A protein surface that mixes exposed aliphatic side chains, backbone polar groups and charges poses a chemical problem: a binder must cover the nonpolar atoms without depriving the polar ones of partners. The site considered here, on the UPF0235 protein A3F75_12855 from Betaproteobacteria, is such a surface, formed by a strand, a short helix with its flanking loops, and the amino terminus. The binder is a nanobody. All structures and binding outcomes described here are computational predictions rather than experimental measurements.

Target sequence: MLSWYQTGGDGVTIHVHAQPGARRTEVIGLHGDCVKLRLASPPVDGKANACLIEFLARRLGVKRSQVTITRGTGSRRKTVFVAVARLQPAVLLEQEDEQA

Starting nanobody: QVQLQESGGGLVQAGGSLRLSCAASGRTSGILVTGWFRQAPGKEREFVAAILRINDNTNYADSVKGRFTISRDNAKNTVYLQMNSLKPEDTAVYYCAALVRVAPGQYSEYWGQGTQVTVSS

Numbering is sequential along each chain and follows no antibody scheme. Initially, the binder's CDR2 loop lies against the target strand around Leu30, CDR1 meets target Leu93 and Glu94, and CDR3 reaches both the helix and target Met1. Each step applies changes to the best design so far, called the template, and is judged against it.

## Step 1: Positions 101 and 107

The changes p.Arg101Ile/p.Tyr107Phe affect two CDR3 partners of target Glu94. Arg101 forms a salt bridge with it, while Tyr107 donates a hydrogen bond and also covers target Gln88, Ala90 and Val91. The modelled interface deteriorates, and no reliable pose emerges. Removing both polar partners of the carboxylate is a plausible cause, although their contributions cannot be separated.

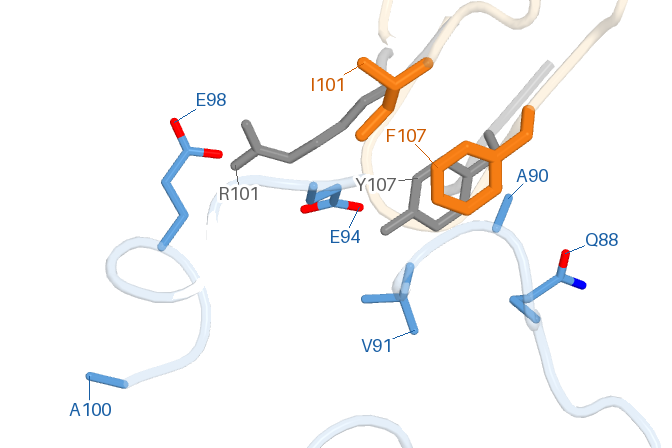
The changes p.Arg101Ile/p.Tyr107Phe near target Gln88, Val91 and Glu94, with old side chains gray, new ones orange and target residues blue. The close-ups each come from a single predicted structure, whose polar contacts are dashed; a bond that most other predictions lack is treated as absent in the text.

## Step 2: Position 59

In CDR2, p.Asn59Tyr replaces a small amide resting against target Leu30 and His31. This is predicted to weaken binding greatly. The variant cannot be placed with confidence, but the ring may be too large for this part of the strand.

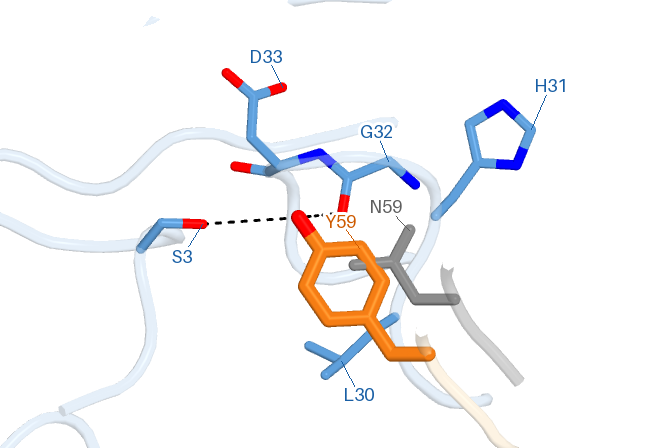
The change p.Asn59Tyr beside target Leu30, His31 and Gly32.

## Step 3: Positions 57, 59, 101 and 104

The set p.Asn57Ser/p.Asn59Arg/p.Arg101Ser/p.Pro104Lys replaces Asn59, on target Leu30 and His31, and Arg101, paired with target Glu94. Asn57 only grazes target Ile28, and Pro104 has no stable partner. The calculation disfavors the combination and leaves its geometry uncertain. The missing salt bridge and the long arginine at 59 could both contribute.

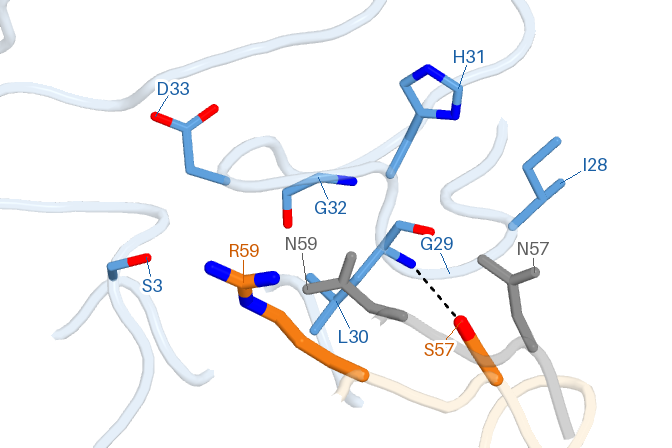
The changes p.Asn57Ser/p.Asn59Arg along target Ile28 to Asp33.

## Step 4: Positions 32, 52, 55 and 59

The set p.Leu32Phe/p.Leu52Ile/p.Asn55Arg/p.Asn59Asp spans CDR1 and CDR2. Besides Asn59, it replaces Leu32, on target Leu93 and Glu94; Leu52, on target Gly29 and Leu30; and Asn55, which skims target Val27 and Ile28. Predicted binding is essentially unchanged, and the template stays.

In a shifted pose, Phe32 adds target Val91, Ile52 meets target Leu30 and Leu93, and Asp59 hydrogen-bonds to target Ser3. These gains may be offset because Arg55 approaches the like-charged target Arg38 and binder Tyr107 loses some packing.

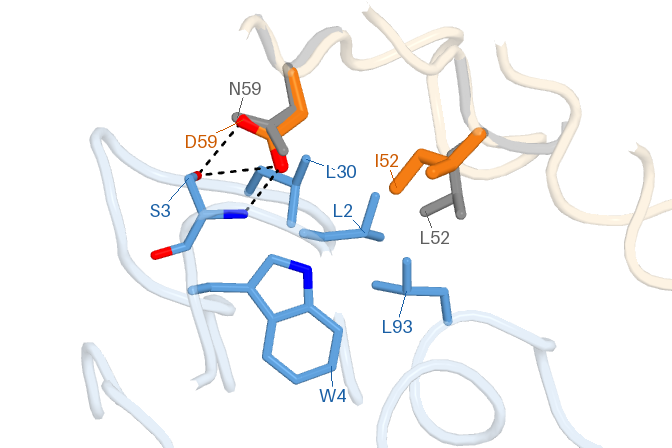
The changes p.Leu52Ile/p.Asn59Asp near target Ser3, Leu30 and Leu93, with the old binder superposed on the new pose.

## Step 5: Position 107

The single change p.Tyr107Asn exchanges the ring lying over the target helix for a short amide. The variant is expected to be a much weaker binder and has no dependable pose. Hydrogen-bonding capacity apparently does not suffice without the reach and surface of the ring.

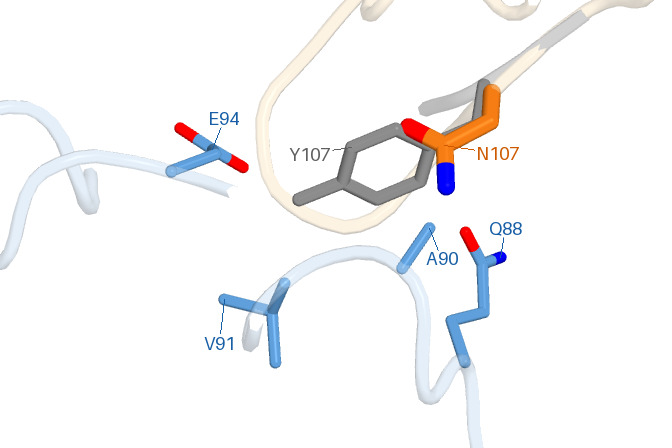
The change p.Tyr107Asn, overlaid on the earlier pose, with target Gln88, Ala90, Val91 and Glu94.

## Step 6: Positions 52 and 109

In p.Leu52Thr/p.Glu109Ile, the leucine covering target Gly29 and Leu30 becomes smaller and more polar, and the CDR3 glutamate against target Met1 becomes nonpolar. The modelled interface deteriorates sharply. No trustworthy contacts are available, and disruption at either site could be responsible.

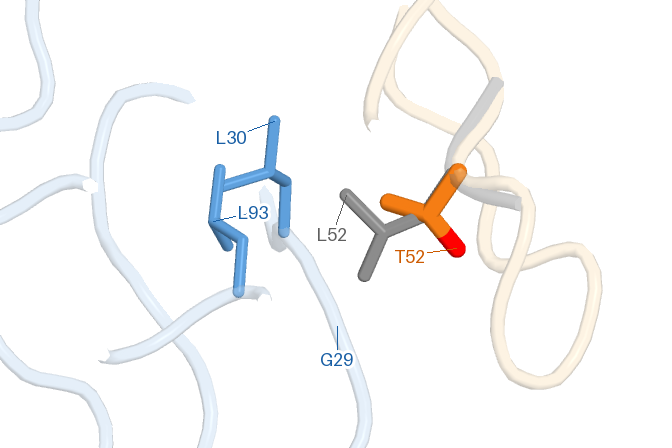
The change p.Leu52Thr, overlaid on the earlier pose, with target Gly29, Leu30 and Leu93.

## Step 7: Positions 57 and 107

The pair p.Asn57Arg/p.Tyr107Asp introduces charges at a marginal contact with target Ile28 and at the tyrosine bonded to target Glu94. It is strongly disfavored by the calculation, which settles on no clear arrangement. Aspartate lacks the ring and may repel that glutamate, though a cost from Arg57 is not excluded.

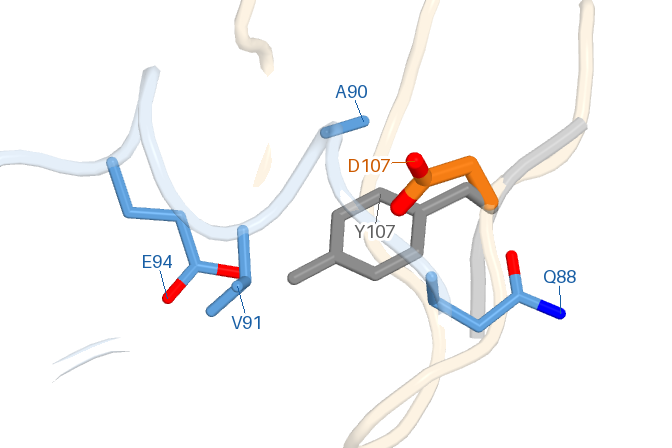
The change p.Tyr107Asp with target Gln88, Ala90, Val91 and Glu94.

## Step 8: Position 107

An aliphatic side chain takes the place of the ring on target Ala90 and Val91 in p.Tyr107Leu. Binding is predicted to weaken markedly, and the pose is again unresolved. Together with step 5, this suggests that neither polarity nor hydrophobicity alone replaces tyrosine, which offers a flat face and a hydroxyl together.

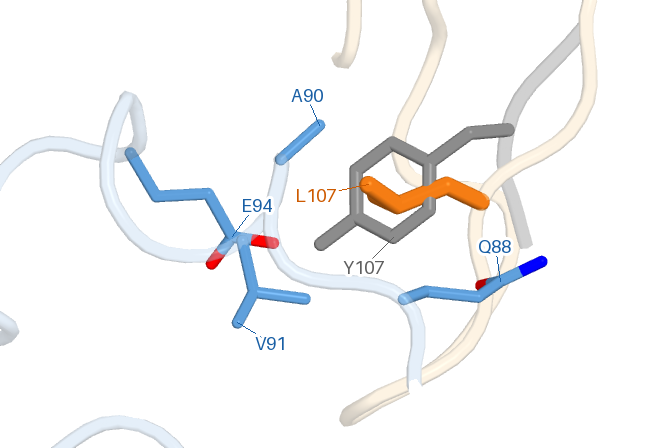
The change p.Tyr107Leu with target Gln88, Ala90, Val91 and Glu94.

## Step 9: Position 59

The change p.Asn59Val substitutes a nonpolar group of similar size for the amide on target Leu30 and His31. The modelled interface improves greatly, and this variant becomes the template.

Val59 rests on target Leu30. Elsewhere, binder Ile54 trades target Gln95 for Ile28 and Leu93, binder Arg101 adds packing against target Glu94, and binder Leu32 leaves target Leu93. A compact hydrophobic group probably suits the exposed leucine and helps seat CDR2, without the bulk of tyrosine.

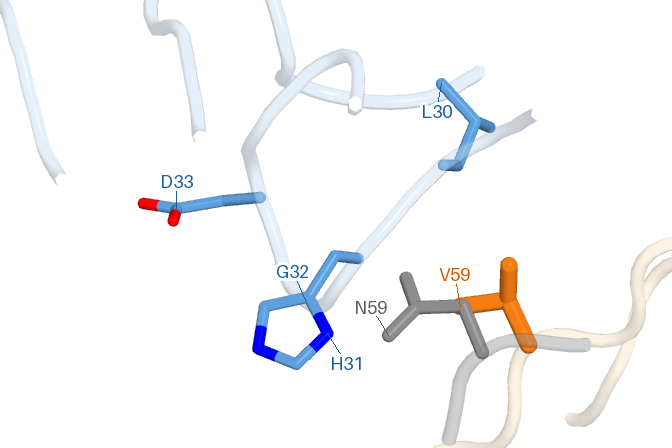
The change p.Asn59Val beside target Leu30, His31 and Gly32.

## Step 10: Positions 32, 33, 97 and 105

Of the residues replaced in p.Leu32Tyr/p.Val33Asp/p.Ala97Val/p.Gly105Asn, only Leu32 makes a firm contact, with target Glu94. Val33 brushes target Met1 and Leu93, Ala97 target Met1, and Gly105 target Gln88. A far weaker binder is expected, with no well-defined pose. Placing aspartate near nonpolar target residues is one possible cause, since shielding a charge from water is costly.

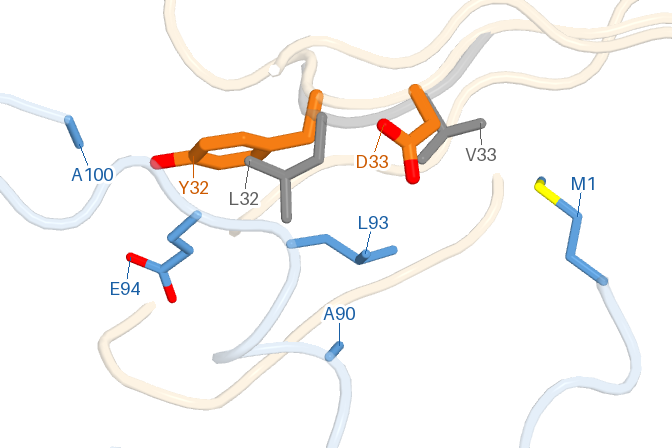
The changes p.Leu32Tyr/p.Val33Asp, overlaid on the earlier pose, with target Met1, Leu93 and Glu94.

## Step 11: Position 109

The charge reversal p.Glu109Arg affects a residue that touches target Met1 and hydrogen-bonds to its backbone. The calculation heavily disfavors it and yields no convincing complex. Arginine cannot accept that bond and may be repelled by the target's amino terminus.

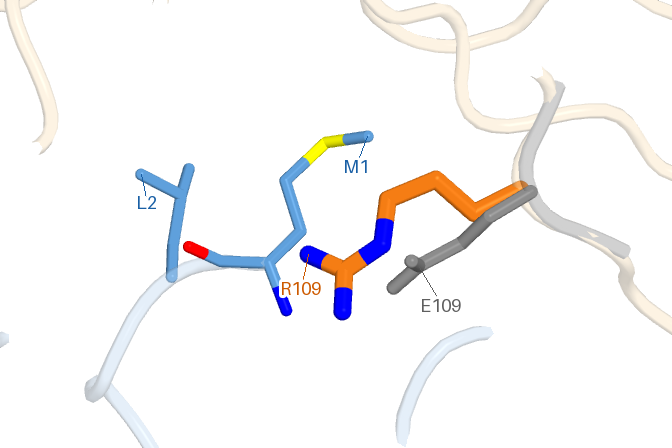
The change p.Glu109Arg, overlaid on the earlier pose, with target Met1 and Leu2.

## Step 12: Positions 54, 59, 104 and 105

The set p.Ile54Arg/p.Val59Asn/p.Pro104Arg/p.Gly105Tyr replaces Ile54, on target Val27, Ile28 and Leu93, and Val59, on target Leu30, along with two largely unengaged CDR3 residues. The modelled interface deteriorates severely.

Arg54 bonds to the backbone of target Val27 and meets target Gln95, while Asn59 contacts target Leu30 and His31. Arg104 and Tyr105 add little, and binder Leu52 loses target Leu30. Reduced nonpolar coverage of the strand is the likely cost.

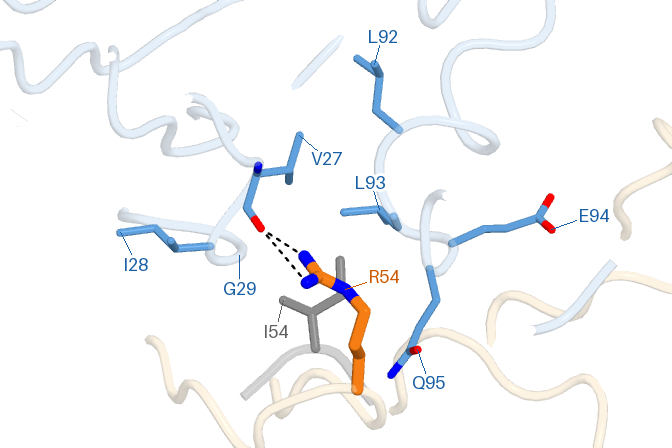
The change p.Ile54Arg among target Val27, Ile28, Leu93 and Gln95.

## Step 13: Positions 59, 99, 105 and 109

In p.Val59Ile/p.Leu99Ala/p.Gly105Asn/p.Glu109Gly, the residues by target Leu30 and Gln88 grow, while Leu99 and Glu109, both against target Met1, are truncated. This is predicted to weaken binding substantially. Although the pose is uncertain, stripping two partners from the methionine offers a reasonable explanation; Ile59 cannot be judged separately.

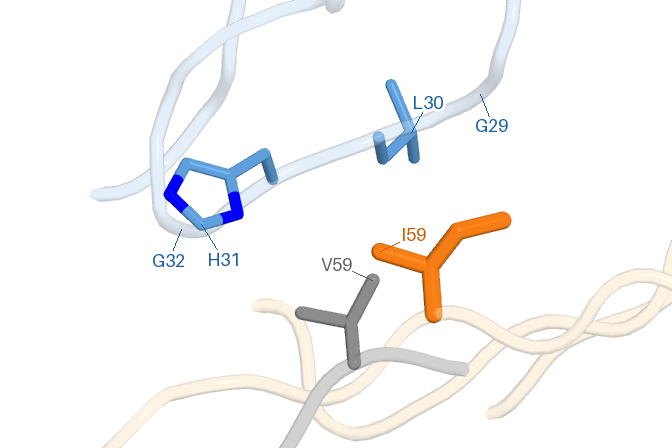
The change p.Val59Ile beside target Gly29 to Gly32.

## Step 14: Positions 52 and 97

Both changes in p.Leu52Trp/p.Ala97Val add volume, the first over target Gly29 and Leu30, the second at the fringe of target Met1. The result is expected to be a much weaker binder, and its placement is unreliable. The indole may not fit where CDR2 approaches the strand, though Val97 could also interfere.

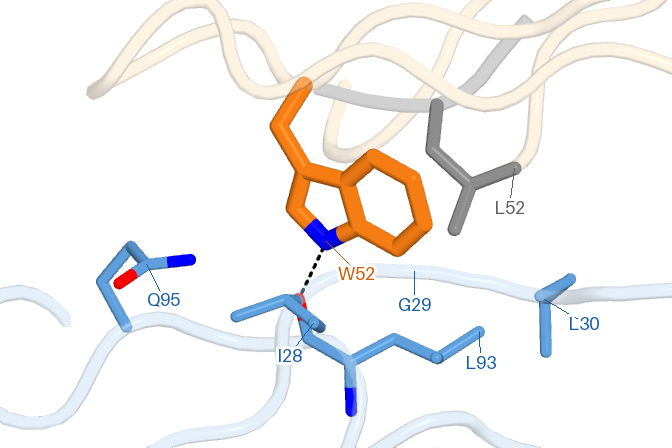
The change p.Leu52Trp with target Gly29, Leu30 and Leu93.

## Step 15: Positions 50 and 54

The CDR2 pair p.Ala50Thr/p.Ile54Trp enlarges an alanine without a lasting contact and the isoleucine on target Val27, Ile28 and Leu93. It is favored by the calculation, and both changes enter the template.

The pose shifts. Thr50 touches target Leu30 and hydrogen-bonds to its backbone, Trp54 lies against target Glu94 and Gln95, and binder Phe47 moves from target Leu2 to His31 and Gly32. The benefit could come from satisfying a backbone polar group, from the broad indole surface, or from both.

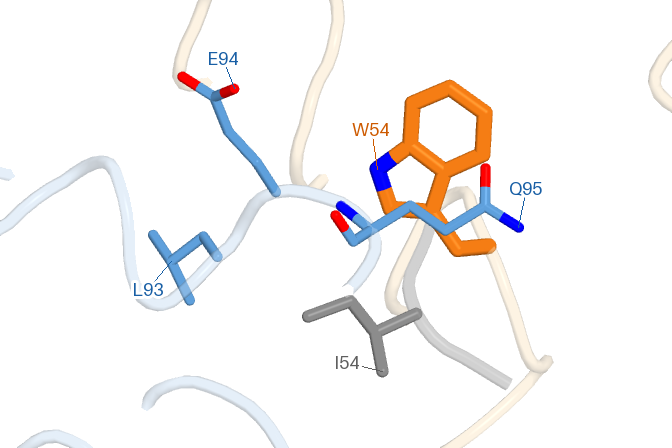
The change p.Ile54Trp near target Leu93, Glu94 and Gln95, with the old binder superposed on the new pose.

## Step 16: Positions 59 and 107

The pair p.Val59Asn/p.Tyr107Met replaces a valine that now contacts target Ile28 to His31 and Lys36, and the tyrosine bonded to target Glu94. Predicted binding weakens greatly.

Asn59 retains target Leu30 and His31 and bonds to the backbone of target Gly32. Met107 covers target Ala90 and Val91 but offers the glutamate no hydrogen bond. That loss fits the earlier results at 107, although the narrower contact at 59 may matter too.

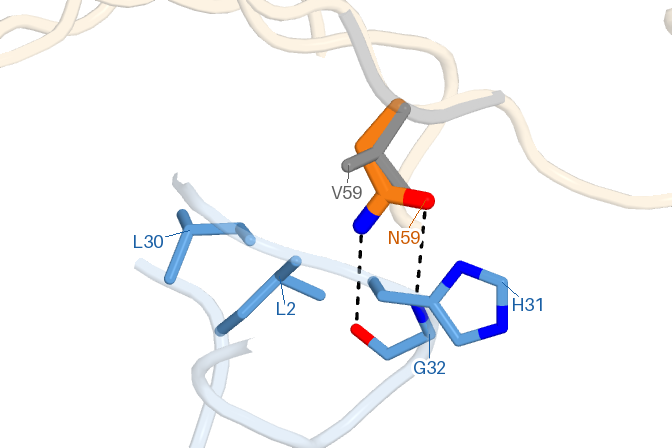
The change p.Val59Asn near target Leu30, His31 and Gly32, with the old binder superposed on the new pose.

## Step 17: Positions 57, 59, 101 and 105

The set p.Asn57Leu/p.Val59Asn/p.Arg101Lys/p.Gly105Tyr removes an asparagine that now touches target Ile28 and hydrogen-bonds to target Glu26, Arg38 and the Val27 backbone. It also replaces the valine on the strand, the arginine paired with target Glu94 and the glycine near target Gln88. The modelled interface improves, and all four changes are carried forward.

Leu57 lies on target Ile28, Asn59 on target Leu30 and His31, and Lys101 keeps the salt bridge. Tyr105 and Tyr107 both reach target Val91, while binder Val33 and Leu52 gain target Leu93. Wider nonpolar coverage probably outweighs the lost hydrogen bonds. Asn59 and Tyr105 also occur in step 12, so their value seems to depend on context.

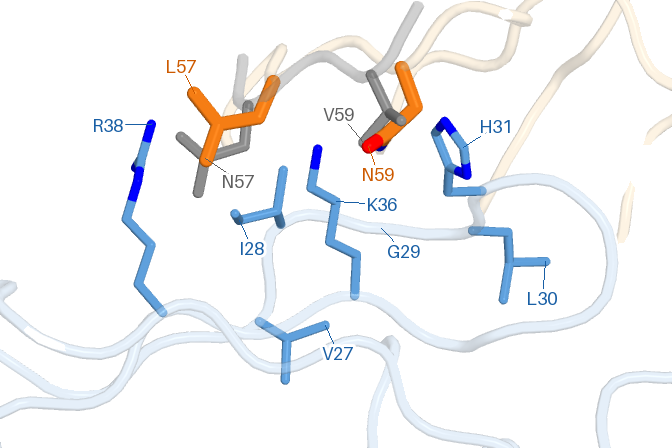
The changes p.Asn57Leu/p.Val59Asn with target Ile28, Leu30, His31 and Arg38.

## Step 18: Positions 54, 57, 101 and 105

The reversions p.Trp54Ile/p.Leu57Asn/p.Lys101Arg/p.Tyr105Gly affect contacts with target Gln95, Ile28, Glu94 and Val91, respectively. The calculation strongly disfavors them.

The first three positions keep their partners, but Gly105 merely grazes target Gln88, and binder Val33 loses target Leu93. Poorer coverage of the helix may contribute, although the contacts explain so large an effect only in part.

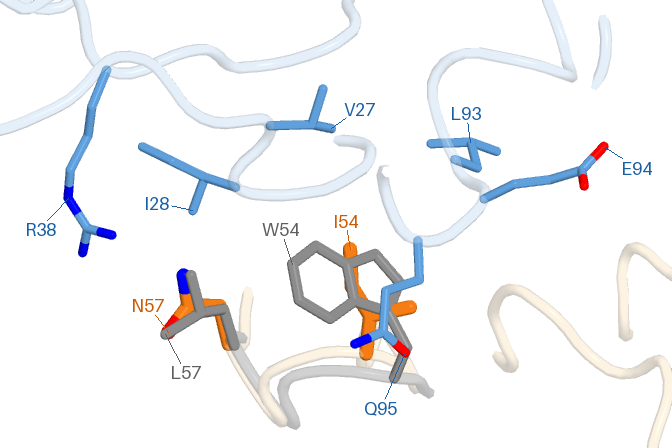
The changes p.Trp54Ile/p.Leu57Asn with target Ile28, Glu94 and Gln95.

## Requirements of the site

The best design is that of step 17, which is expected to be a far stronger binder than the starting nanobody and has a confidently modelled interface. Its net changes are p.Ala50Thr/p.Ile54Trp/p.Asn57Leu/p.Arg101Lys/p.Gly105Tyr.

Final sequence: QVQLQESGGGLVQAGGSLRLSCAASGRTSGILVTGWFRQAPGKEREFVATILRWNDLTNYADSVKGRFTISRDNAKNTVYLQMNSLKPEDTAVYYCAALVKVAPYQYSEYWGQGTQVTVSS

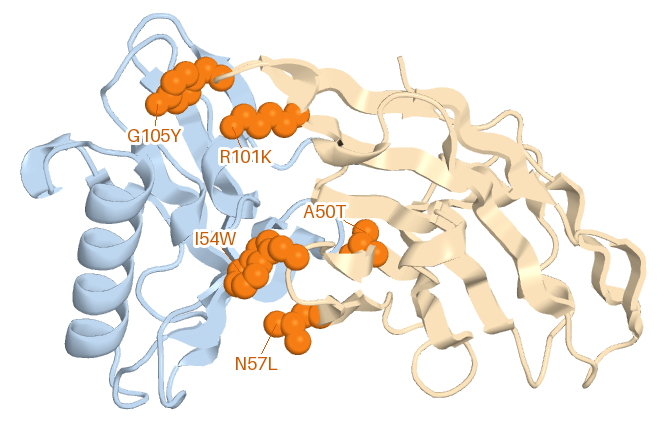
The final complex, with the target pale blue, the binder pale orange and side chains that differ from the start as orange spheres.

At the target helix, the predictions favor tyrosine at binder position 107 and a positive side chain at 101, both engaging target Glu94. Around them, binder Leu32, Val33 and Tyr105 cover target Leu93 and Val91. At the amino terminus, the predictions favor binder Glu109, bonded to the backbone of target Met1, with framework Phe37 and Trp111 against that residue.

Along the strand, the favored binder combines Leu52 and Leu57 for packing, Thr50 for a backbone hydrogen bond, and a compact residue at 59, valine or asparagine according to context. Binder Trp54 extends the interface to target Gln95. The five net changes arrive in groups, so they are supported only as combinations.

The clearest things to avoid, each disfavored on its own, are asparagine or leucine at 107, tyrosine at 59 and arginine at 109. Combined changes also argue, less directly, against removing the positive charge at 101, greatly resizing Leu52, or placing charges against the target's nonpolar patches.